# Reading substitutions in an antibody against a Hyphomicrobiales transmembrane protein

The target, a Hyphomicrobiales transmembrane protein or possibly one domain of it: MWRGSANIGLMCIGLLYLTAEVQGQAMTPMRGEITSYADEFAVRVAPHNPYRHRIEVAIRVYDEKFRPIRARVSDSRIGLAGGATRRVLVIVPFEGTRNRRVRICAESIPYPKATTRIRAQICGRFMARRVQ

The starting antibody Fv: VH: QVQLVQSGAEVKKPGASVKVSCKVSGYTSTVYIIHWVRQAPGKGLEWMGGFLPELNFPIYAQKFQGRVTMTEDTSTDTAYMELSSLRSEDTAVYYCATLDFSSDEGSRIDPWGRGTLVTVSS VL: QSALTQPPSASGSPGQSVTISCTGTSSDIGGSDYVSWYQQHPGKAPKLMIYEVSKRPSGVPDRFSGSKSGNTASLTVSGLQAEDEADYYCSSEENYPVKYVFGTGTKVTVL

Here is the predicted structure of the unmutated complex.
Amino acid sequence: MWRGSANIGLMCIGLLYLTAEVQGQAMTPMRGEITSYADEFAVRVAPHNPYRHRIEVAIRVYDEKFRPIRARVSDSRIGLAGGATRRVLVIVPFEGTRNRRVRICAESIPYPKATTRIRAQICGRFMARRVQ
Amino acid sequence: QVQLVQSGAEVKKPGASVKVSCKVSGYTSTVYIIHWVRQAPGKGLEWMGGFLPELNFPIYAQKFQGRVTMTEDTSTDTAYMELSSLRSEDTAVYYCATLDFSSDEGSRIDPWGRGTLVTVSS
Amino acid sequence: QSALTQPPSASGSPGQSVTISCTGTSSDIGGSDYVSWYQQHPGKAPKLMIYEVSKRPSGVPDRFSGSKSGNTASLTVSGLQAEDEADYYCSSEENYPVKYVFGTGTKVTVL
């Protein structure tokens, strides 16, 4: 199975974003539209470690302006061996809206022992609609 | 090994409700989905919904929205599916099945319960 | 949500191959790697034969193979044996909500 995707992220906390063409995606899916019949919606994401070494990945949820959103996450911090993938469930409230756009991000520090630690952030973009 | 033991067959009248149970044992993962799938006599498989116990969140198929409730009792590791306002076309075998969400095999719906026959007749 | 479309029947002689199609849309088969195939004998619960398009669970013989192209998934049963006579269902996860859809089913007859 062969995928060629470039995943670009820019973290707001003193970071460099990394751009690379890799054999696989660092998280899937990278976008989507969700319909929900409840006051919350669910997204299944699958972060992937594109490096050959183990990384720790955090799952964070933001609005369109990268402000944190309260969400329930099945495993918000995961260790991934090189090339490994883990499935994570994310539940996001509508908070009184009928439509909500969110970013679900896989965040890591790929080289944590480097003098300057670079934070990587790969985000999917999702729009959810509440149907009543 | 994960085992799913379902409640016994039921006969109901139109307009009643039924609550089918599914006891889960042998669980080694902390995250998985309990799916409910039905099959009318001579018909195919129909997904009704799934319940995510770790997040206490059901996802229902649109067709059943408003008539179905899916829950779990964590003290007994027993999942429930309740279908209300029964009609004759709800006569079916009702299966529970699991999907282990914490592994790289998280798309496998396996194992399945043996099924619970619900007959709706007047 | 419409069921995934399968042919109602397929047949082959012992030792031959049968291929079953499963056609959906870009929101399920076309957009998801979470495609599965189930075998069901009369009076029994479905048995998982293929998951994630082409992976076999332990204990499923390699004569069962799966693939997809575009919005169509396929199950091939090679070296047909009498016990392969059963109903076969595909399923797919929808890409964005955690929802599933099953195919209409295919009755395989071994002649």

The site spans target strands carrying I34, A42, R44, V88, L89 and I91, and loops carrying P29, Y37, R72 to S74 and A84 to R87. Numbering runs sequentially along each chain. Every structure and binding effect here is computed, not measured.

## Heavy-chain L52I, L55M, F57L; light-chain Y96N

In CDR-H2, heavy-chain L52 rests on target L89, L55 on I91, and F57 on E40, A42 and I91; L55 also makes a backbone hydrogen bond to target R72. Light-chain Y96 covers target P29 and G32 to I34. Do these substitutions make the antibody less effective at binding?

Yes, it is predicted to be far less effective. No reliable bound structure emerges. Shrinking both aromatic residues may remove too much packing surface.

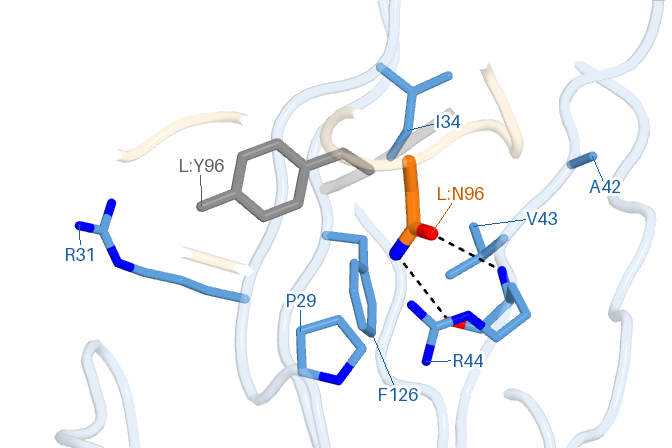
Light-chain Y96N near target P29, I34 and F126, with the old side chain gray, the new one orange and target residues blue. Dashes in these pictures mark polar contacts in a single prediction; only those that persist from model to model count as bonds in the text.

## Heavy-chain E54K, L99D; light-chain Y34S, V98A

Heavy-chain E54 grazes target S74, and L99 has no lasting contact. Light-chain Y34 lies against target R44 and R87, and V98 against R44. What is the net effect on binding?

A large net gain is predicted, and this mutant becomes the best design so far. Heavy-chain K54 hydrogen-bonds to the target S74 backbone, D99 forms a salt bridge with target R87, and D100 gains a backbone hydrogen bond to R87. Light-chain S34 and A98 make little or no contact, and heavy-chain F57 leaves target E40. Pairing a carboxylate with R87 plausibly helps, though no substitution is tested alone.

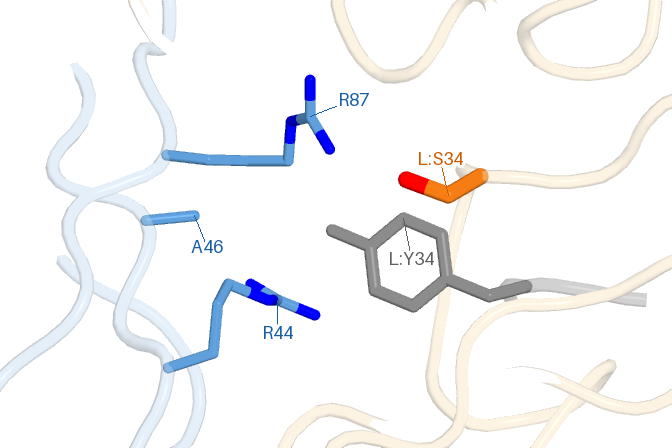
Light-chain Y34S near target R44 and R87.

## Heavy-chain V31L, F57L, D99E; light-chain S32G

Heavy-chain V31 brushes target S74, F57 packs against A42 and I91, and D99 pairs with R87. Light-chain S32 has no steady partner. How is the bound state affected?

It is strongly destabilised in the prediction. Heavy-chain L31 settles on target S74, but L57 loses A42, the longer E99 switches to R44, and D100 loses its bond to R87. Keeping an acid's charge evidently need not keep its partner.

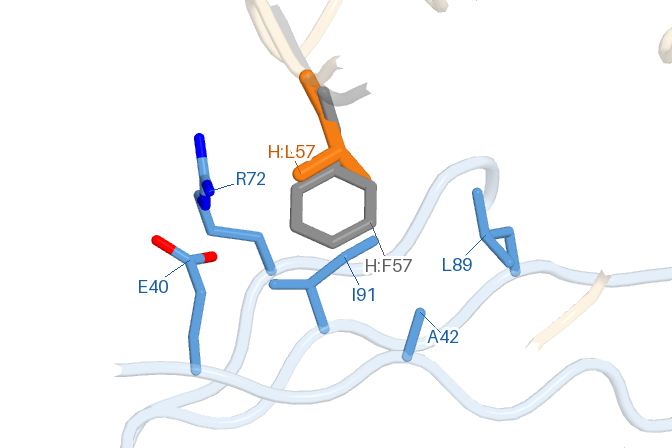
Heavy-chain F57L near target A42 and I91.

## Heavy-chain F101I, S103T; light-chain S32Y

In CDR-H3, heavy-chain F101 spreads across target R44 and R87 to L89, while S103 skims T85 and R86. Light-chain S32 makes no stable contact. How does this mutant alter the interaction?

The predicted interaction is greatly diminished. Heavy-chain I101 retains only target R87, while heavy-chain T103 and light-chain Y32 make glancing contacts. A branched side chain probably cannot replace the broad ring.

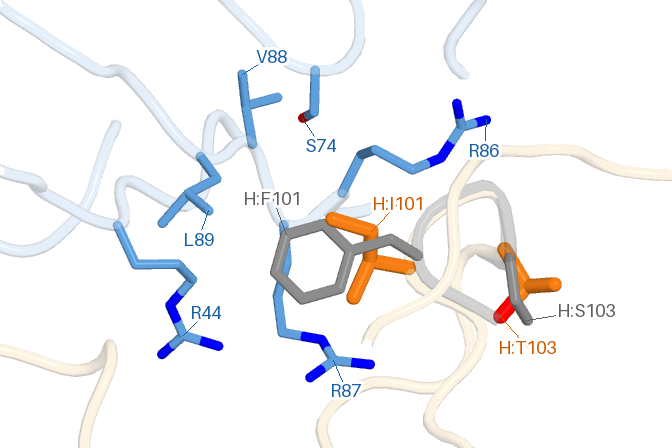
Heavy-chain F101I and S103T near target R44 and R86 to L89.

## Heavy-chain L55D, S107Y; light-chain E93W, N95W

Heavy-chain L55 lies along target R72 to S74, and S107 grazes R87. In CDR-L3, light-chain E93 forms a salt bridge and N95 a hydrogen bond with target R44. Is this mutant a less effective binder?

Yes, far less effective by prediction, with no dependable placement on the target. Tryptophans cannot supply the lost charge pairing and may crowd target R44.

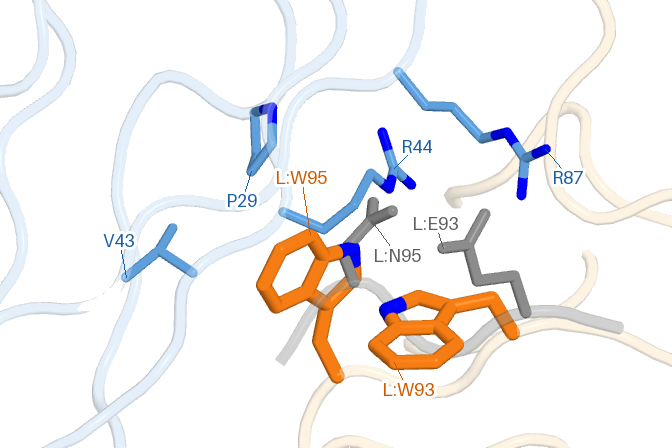
Light-chain N95W and E93W, overlaid on the earlier pose, near target V43, R44 and R87.

## Heavy-chain G106S, S107R; light-chain S34V, Y96R

Heavy-chain G106 makes a backbone hydrogen bond to target R87, which S107 brushes. Light-chain S34 has no steady contact; Y96 covers target P29, R31, G32, I34 and F126 and bonds to the R31 backbone. What is the net effect on binding?

A large loss is predicted. Heavy-chain S106 loses the bond, and light-chain R96 keeps only target G32. Heavy-chain R107 meets target R87 and K54 pairs with D75, but arginine probably suits the largely nonpolar patch around target I34 poorly.

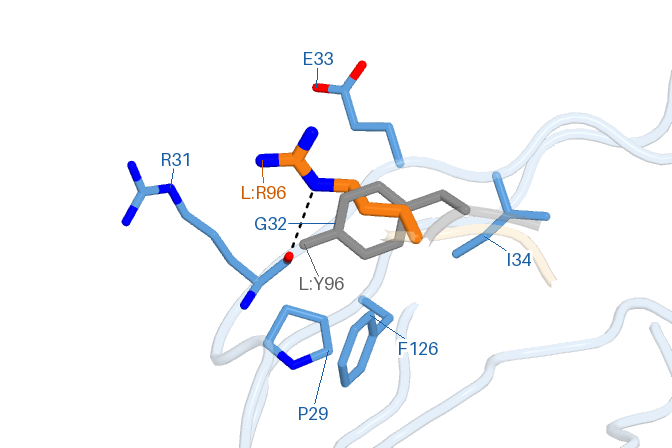
Light-chain Y96R near target P29, G32, I34 and F126.

## Heavy-chain L52E, D104F, S107A

Heavy-chain L52 lightly touches target S74 and L89, and S107 grazes R87. Heavy-chain D104 rests on target A84 and forms a salt bridge with R86. What happens to the bound state?

It is predicted to be severely destabilised, and its geometry is uncertain. Removing the salt bridge and placing a charge near hydrophobic target L89 could both contribute.

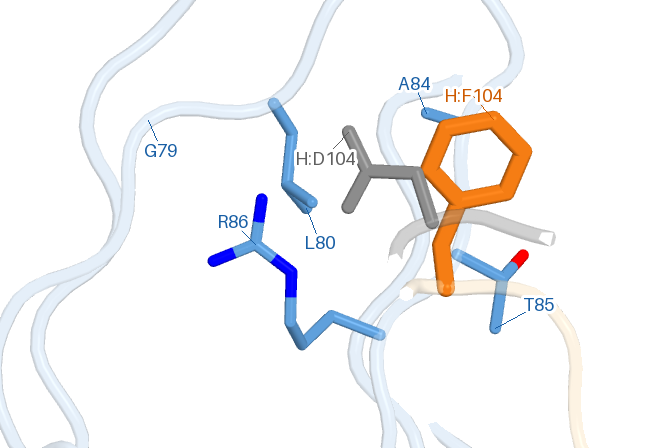
Heavy-chain D104F, overlaid on the earlier pose, near target A84 to R86.

## Heavy-chain L55I; light-chain E93M, Y96P, Y100R

Heavy-chain L55 lines target R72 to S74. Light-chain E93 pairs with target R44, Y96 covers the I34 patch, and Y100 hydrogen-bonds to R87. How does the interaction change?

It is greatly diminished in the prediction, with no trustworthy complex. Removing an acid and adding an arginine probably works against this positively charged surface.

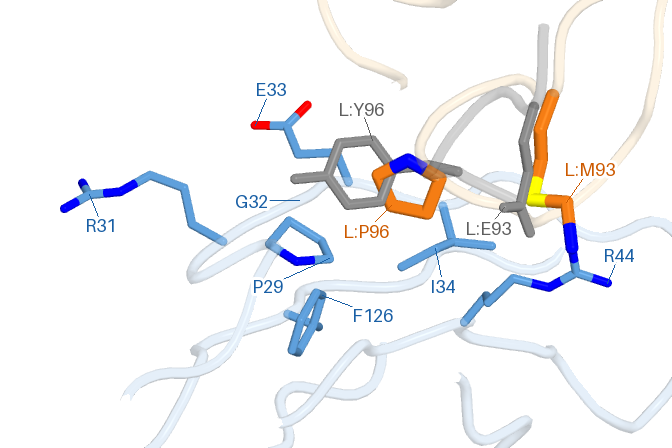
Light-chain Y96P and E93M near target P29, I34, R44 and F126.

## Heavy-chain L52I, L55F, S102V; light-chain S34L

Heavy-chain L52 skims target S74 and L89, L55 lines R72 to S74, and S102 makes a backbone hydrogen bond to R86. Light-chain S34 has no lasting partner. Do these substitutions weaken binding?

Yes, predicted binding is much weaker. Heavy-chain I52 packs against target L89 and F55 extends to L89 and I91, while light-chain L34 grazes target R44 and R87. However, heavy-chain V102 and G106 lose their bonds to target R86 and R87, which may outweigh the added packing.

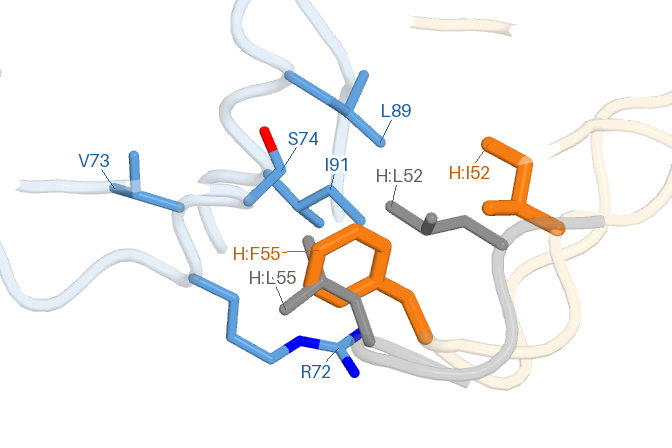
Heavy-chain L55F and L52I near target R72 to S74, L89 and I91.

## Heavy-chain D100W, D104M; light-chain S34Y, Y100W

Heavy-chain D100 and light-chain Y100 hydrogen-bond to target R87, and heavy-chain D104 pairs with R86. Light-chain S34 makes no steady contact. What is the net effect?

A net loss in binding is predicted. Neither tryptophan keeps its predecessor's bond, heavy-chain G106 loses its own, and M104 merely rests on target R86. Target R87 finds new partners in heavy-chain F101 and S107 and light-chain Y34 and E93, perhaps softening the loss.

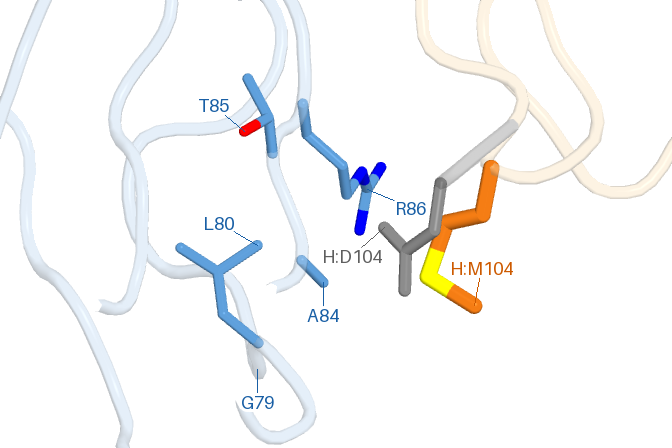
Heavy-chain D104M near target A84 to R86.

## Heavy-chain L55G, F57S, D104L; light-chain S34Y

Heavy-chain L55 covers target R72 to S74, F57 covers A42 and I91, and D104 pairs with R86. Light-chain S34 has no stable contact. How would you characterise the impact on the bound state?

It is strongly destabilised by prediction, and no credible arrangement is found. The likely costs are the hydrophobic bulk stripped from CDR-H2 and the missing acid beside target R86.

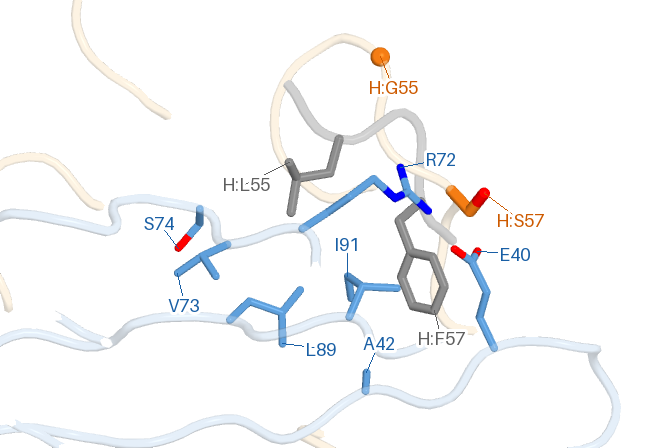
Heavy-chain L55G and F57S, overlaid on the earlier pose, near target A42, R72 to S74 and I91.

## Heavy-chain S103T; light-chain S32Y, Y96M

Heavy-chain S103 skims target T85 and R86. Light-chain S32 has no steady partner, while Y96 covers the target I34 patch and bonds to the R31 backbone. How is the interaction altered?

The predicted interaction is enhanced, making this mutant the best design so far. Light-chain M96 keeps target P29, G32, I34 and F126 but loses R31; light-chain Y32 and heavy-chain T103 touch only lightly. Heavy-chain F101 leaves target R44 and L89, and S102 loses its bond to R86.

The contacts do not explain the gain, although flexible, nonpolar methionine may fit the patch well. Heavy-chain S103T and light-chain S32Y also accompanied heavy-chain F101I, which makes F101I the likelier cause of that earlier loss.

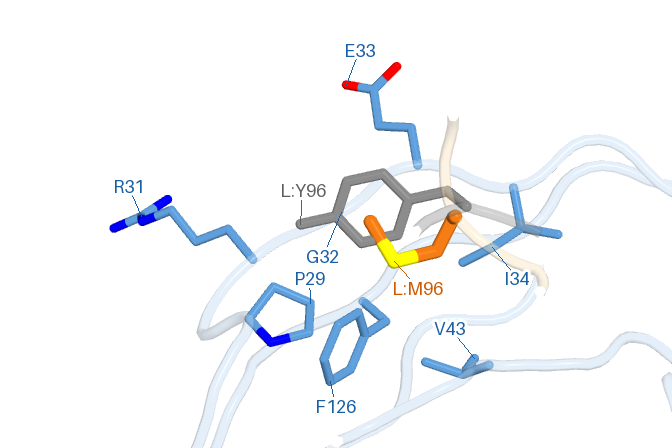
Light-chain Y96M near target P29, G32, I34 and F126.

## Heavy-chain F57L, D99E, F101L, G106V

Heavy-chain F57 packs against target A42 and I91, and F101 against R87 and V88. Heavy-chain D99 and G106 hold target R87 through a salt bridge and a backbone hydrogen bond. Does this mutant bind less effectively?

Yes, far less effectively in the prediction, which yields no reliable complex. Both rings are gone, and valine may not tolerate the loop shape that glycine allows.

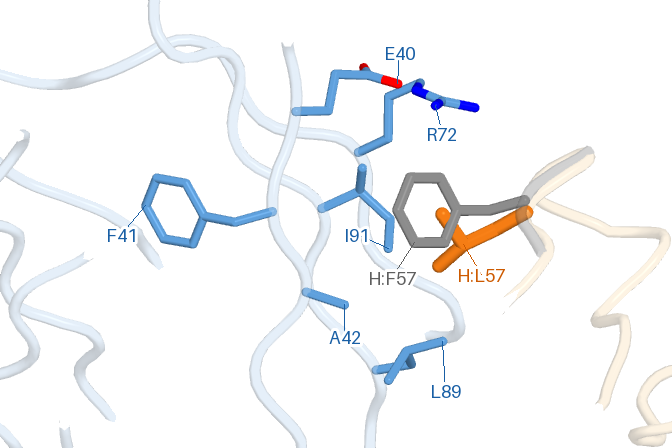
Heavy-chain F57L, overlaid on the earlier pose, near target A42, L89 and I91.

## Heavy-chain F57L, G106Q, R108D; light-chain M96Y

Heavy-chain F57 rests on target A42 and I91, G106 bonds to R87, and R108 grazes R87. Light-chain M96 covers target P29, G32, I34 and F126. What is the net effect on binding?

A large loss is predicted. Heavy-chain L57 again loses target A42, Q106 shifts to T85, and D108 forms no salt bridge. Light-chain Y96 reaches only target P29 and I34, and Y100 releases R87. Since tyrosine served at light-chain 96 before, the heavy-chain substitutions are probably the larger cost.

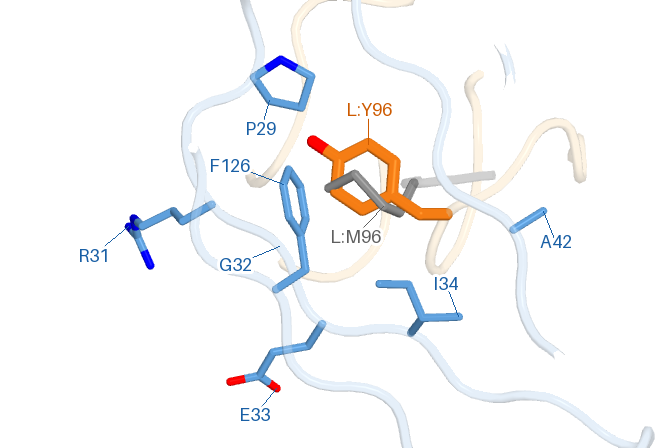
Light-chain M96Y near target P29, G32, I34 and F126.

## Heavy-chain L52Q, L55F, T103Y, S107H

Heavy-chain L52 rests on target L89, and L55 on R72 to S74 and I91. Heavy-chain T103 brushes target T85 and R86, and S107 brushes R87. How does the bound state fare?

It is predicted to be greatly destabilised. Heavy-chain F55 again reaches target L89, but Q52 only grazes it and I59 leaves it. Heavy-chain Y103 has no steady contact, H107 adds none, and D100 and D104 lose target R87 and A84 respectively. The larger ring may displace its neighbours.

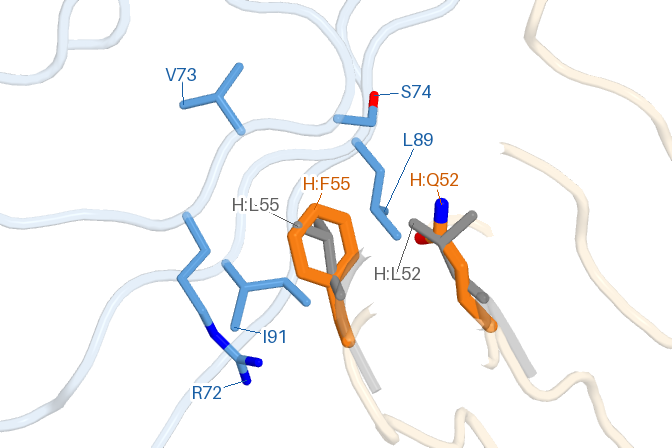
Heavy-chain L55F and L52Q near target R72 to S74, L89 and I91.

## Heavy-chain L52I, D99T, D104N

Heavy-chain L52 packs against target L89, while D99 and D104 form salt bridges with R87 and R86. How do these substitutions alter the interaction?

The predicted interaction is much diminished. Heavy-chain I52 keeps target L89, T99 loses contact, and D100 and G106 release R87. Heavy-chain N104 hydrogen-bonds to target T85 and R87, and light-chain E52 pairs with R87, but these apparently cannot replace the original salt bridges.

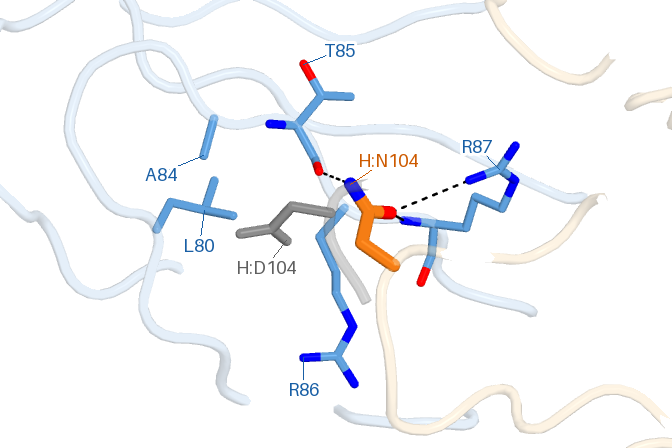
Heavy-chain D104N near target T85, R86 and R87.

## The resulting design and what the target favors

The best design overall carries heavy-chain E54K, L99D and S103T with light-chain S32Y, Y34S, Y96M and V98A. It is predicted to bind far better than the start, with a confidently modelled interface.

Its sequence: VH: QVQLVQSGAEVKKPGASVKVSCKVSGYTSTVYIIHWVRQAPGKGLEWMGGFLPKLNFPIYAQKFQGRVTMTEDTSTDTAYMELSSLRSEDTAVYYCATDDFSTDEGSRIDPWGRGTLVTVSS VL: QSALTQPPSASGSPGQSVTISCTGTSSDIGGYDSVSWYQQHPGKAPKLMIYEVSKRPSGVPDRFSGSKSGNTASLTVSGLQAEDEADYYCSSEENMPAKYVFGTGTKVTVL

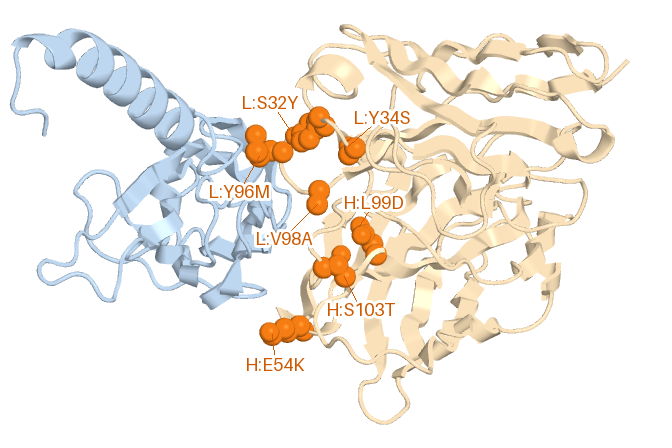
The whole final complex, with the target pale blue, the binder pale orange and side chains that differ from the start as orange spheres.

The predictions favor acids placed against the target's arginines: heavy-chain D99 for R87, heavy-chain D104 for R86 and light-chain E93 for R44. Target R87 also takes backbone hydrogen bonds from heavy-chain D100 and G106 and a hydrogen bond from light-chain Y100. Heavy-chain K54 bonds to the target S74 backbone.

Around these, they favor nonpolar side chains of particular shapes: leucines at heavy-chain 52 and 55 for target L89 and the R72 loop, phenylalanine at heavy-chain 57 for A42 and I91, and phenylalanine at heavy-chain 101 for R87 and V88. Methionine at light-chain 96 suits the target I34 patch, as tyrosine also can.

Since substitutions always come in groups, each preference is an inference. The predictions argue against shrinking the heavy-chain phenylalanines, neutralising the paired acids, lengthening heavy-chain D99, replacing heavy-chain G106, or adding hydrophobic bulk at the expense of the bonds to target R87.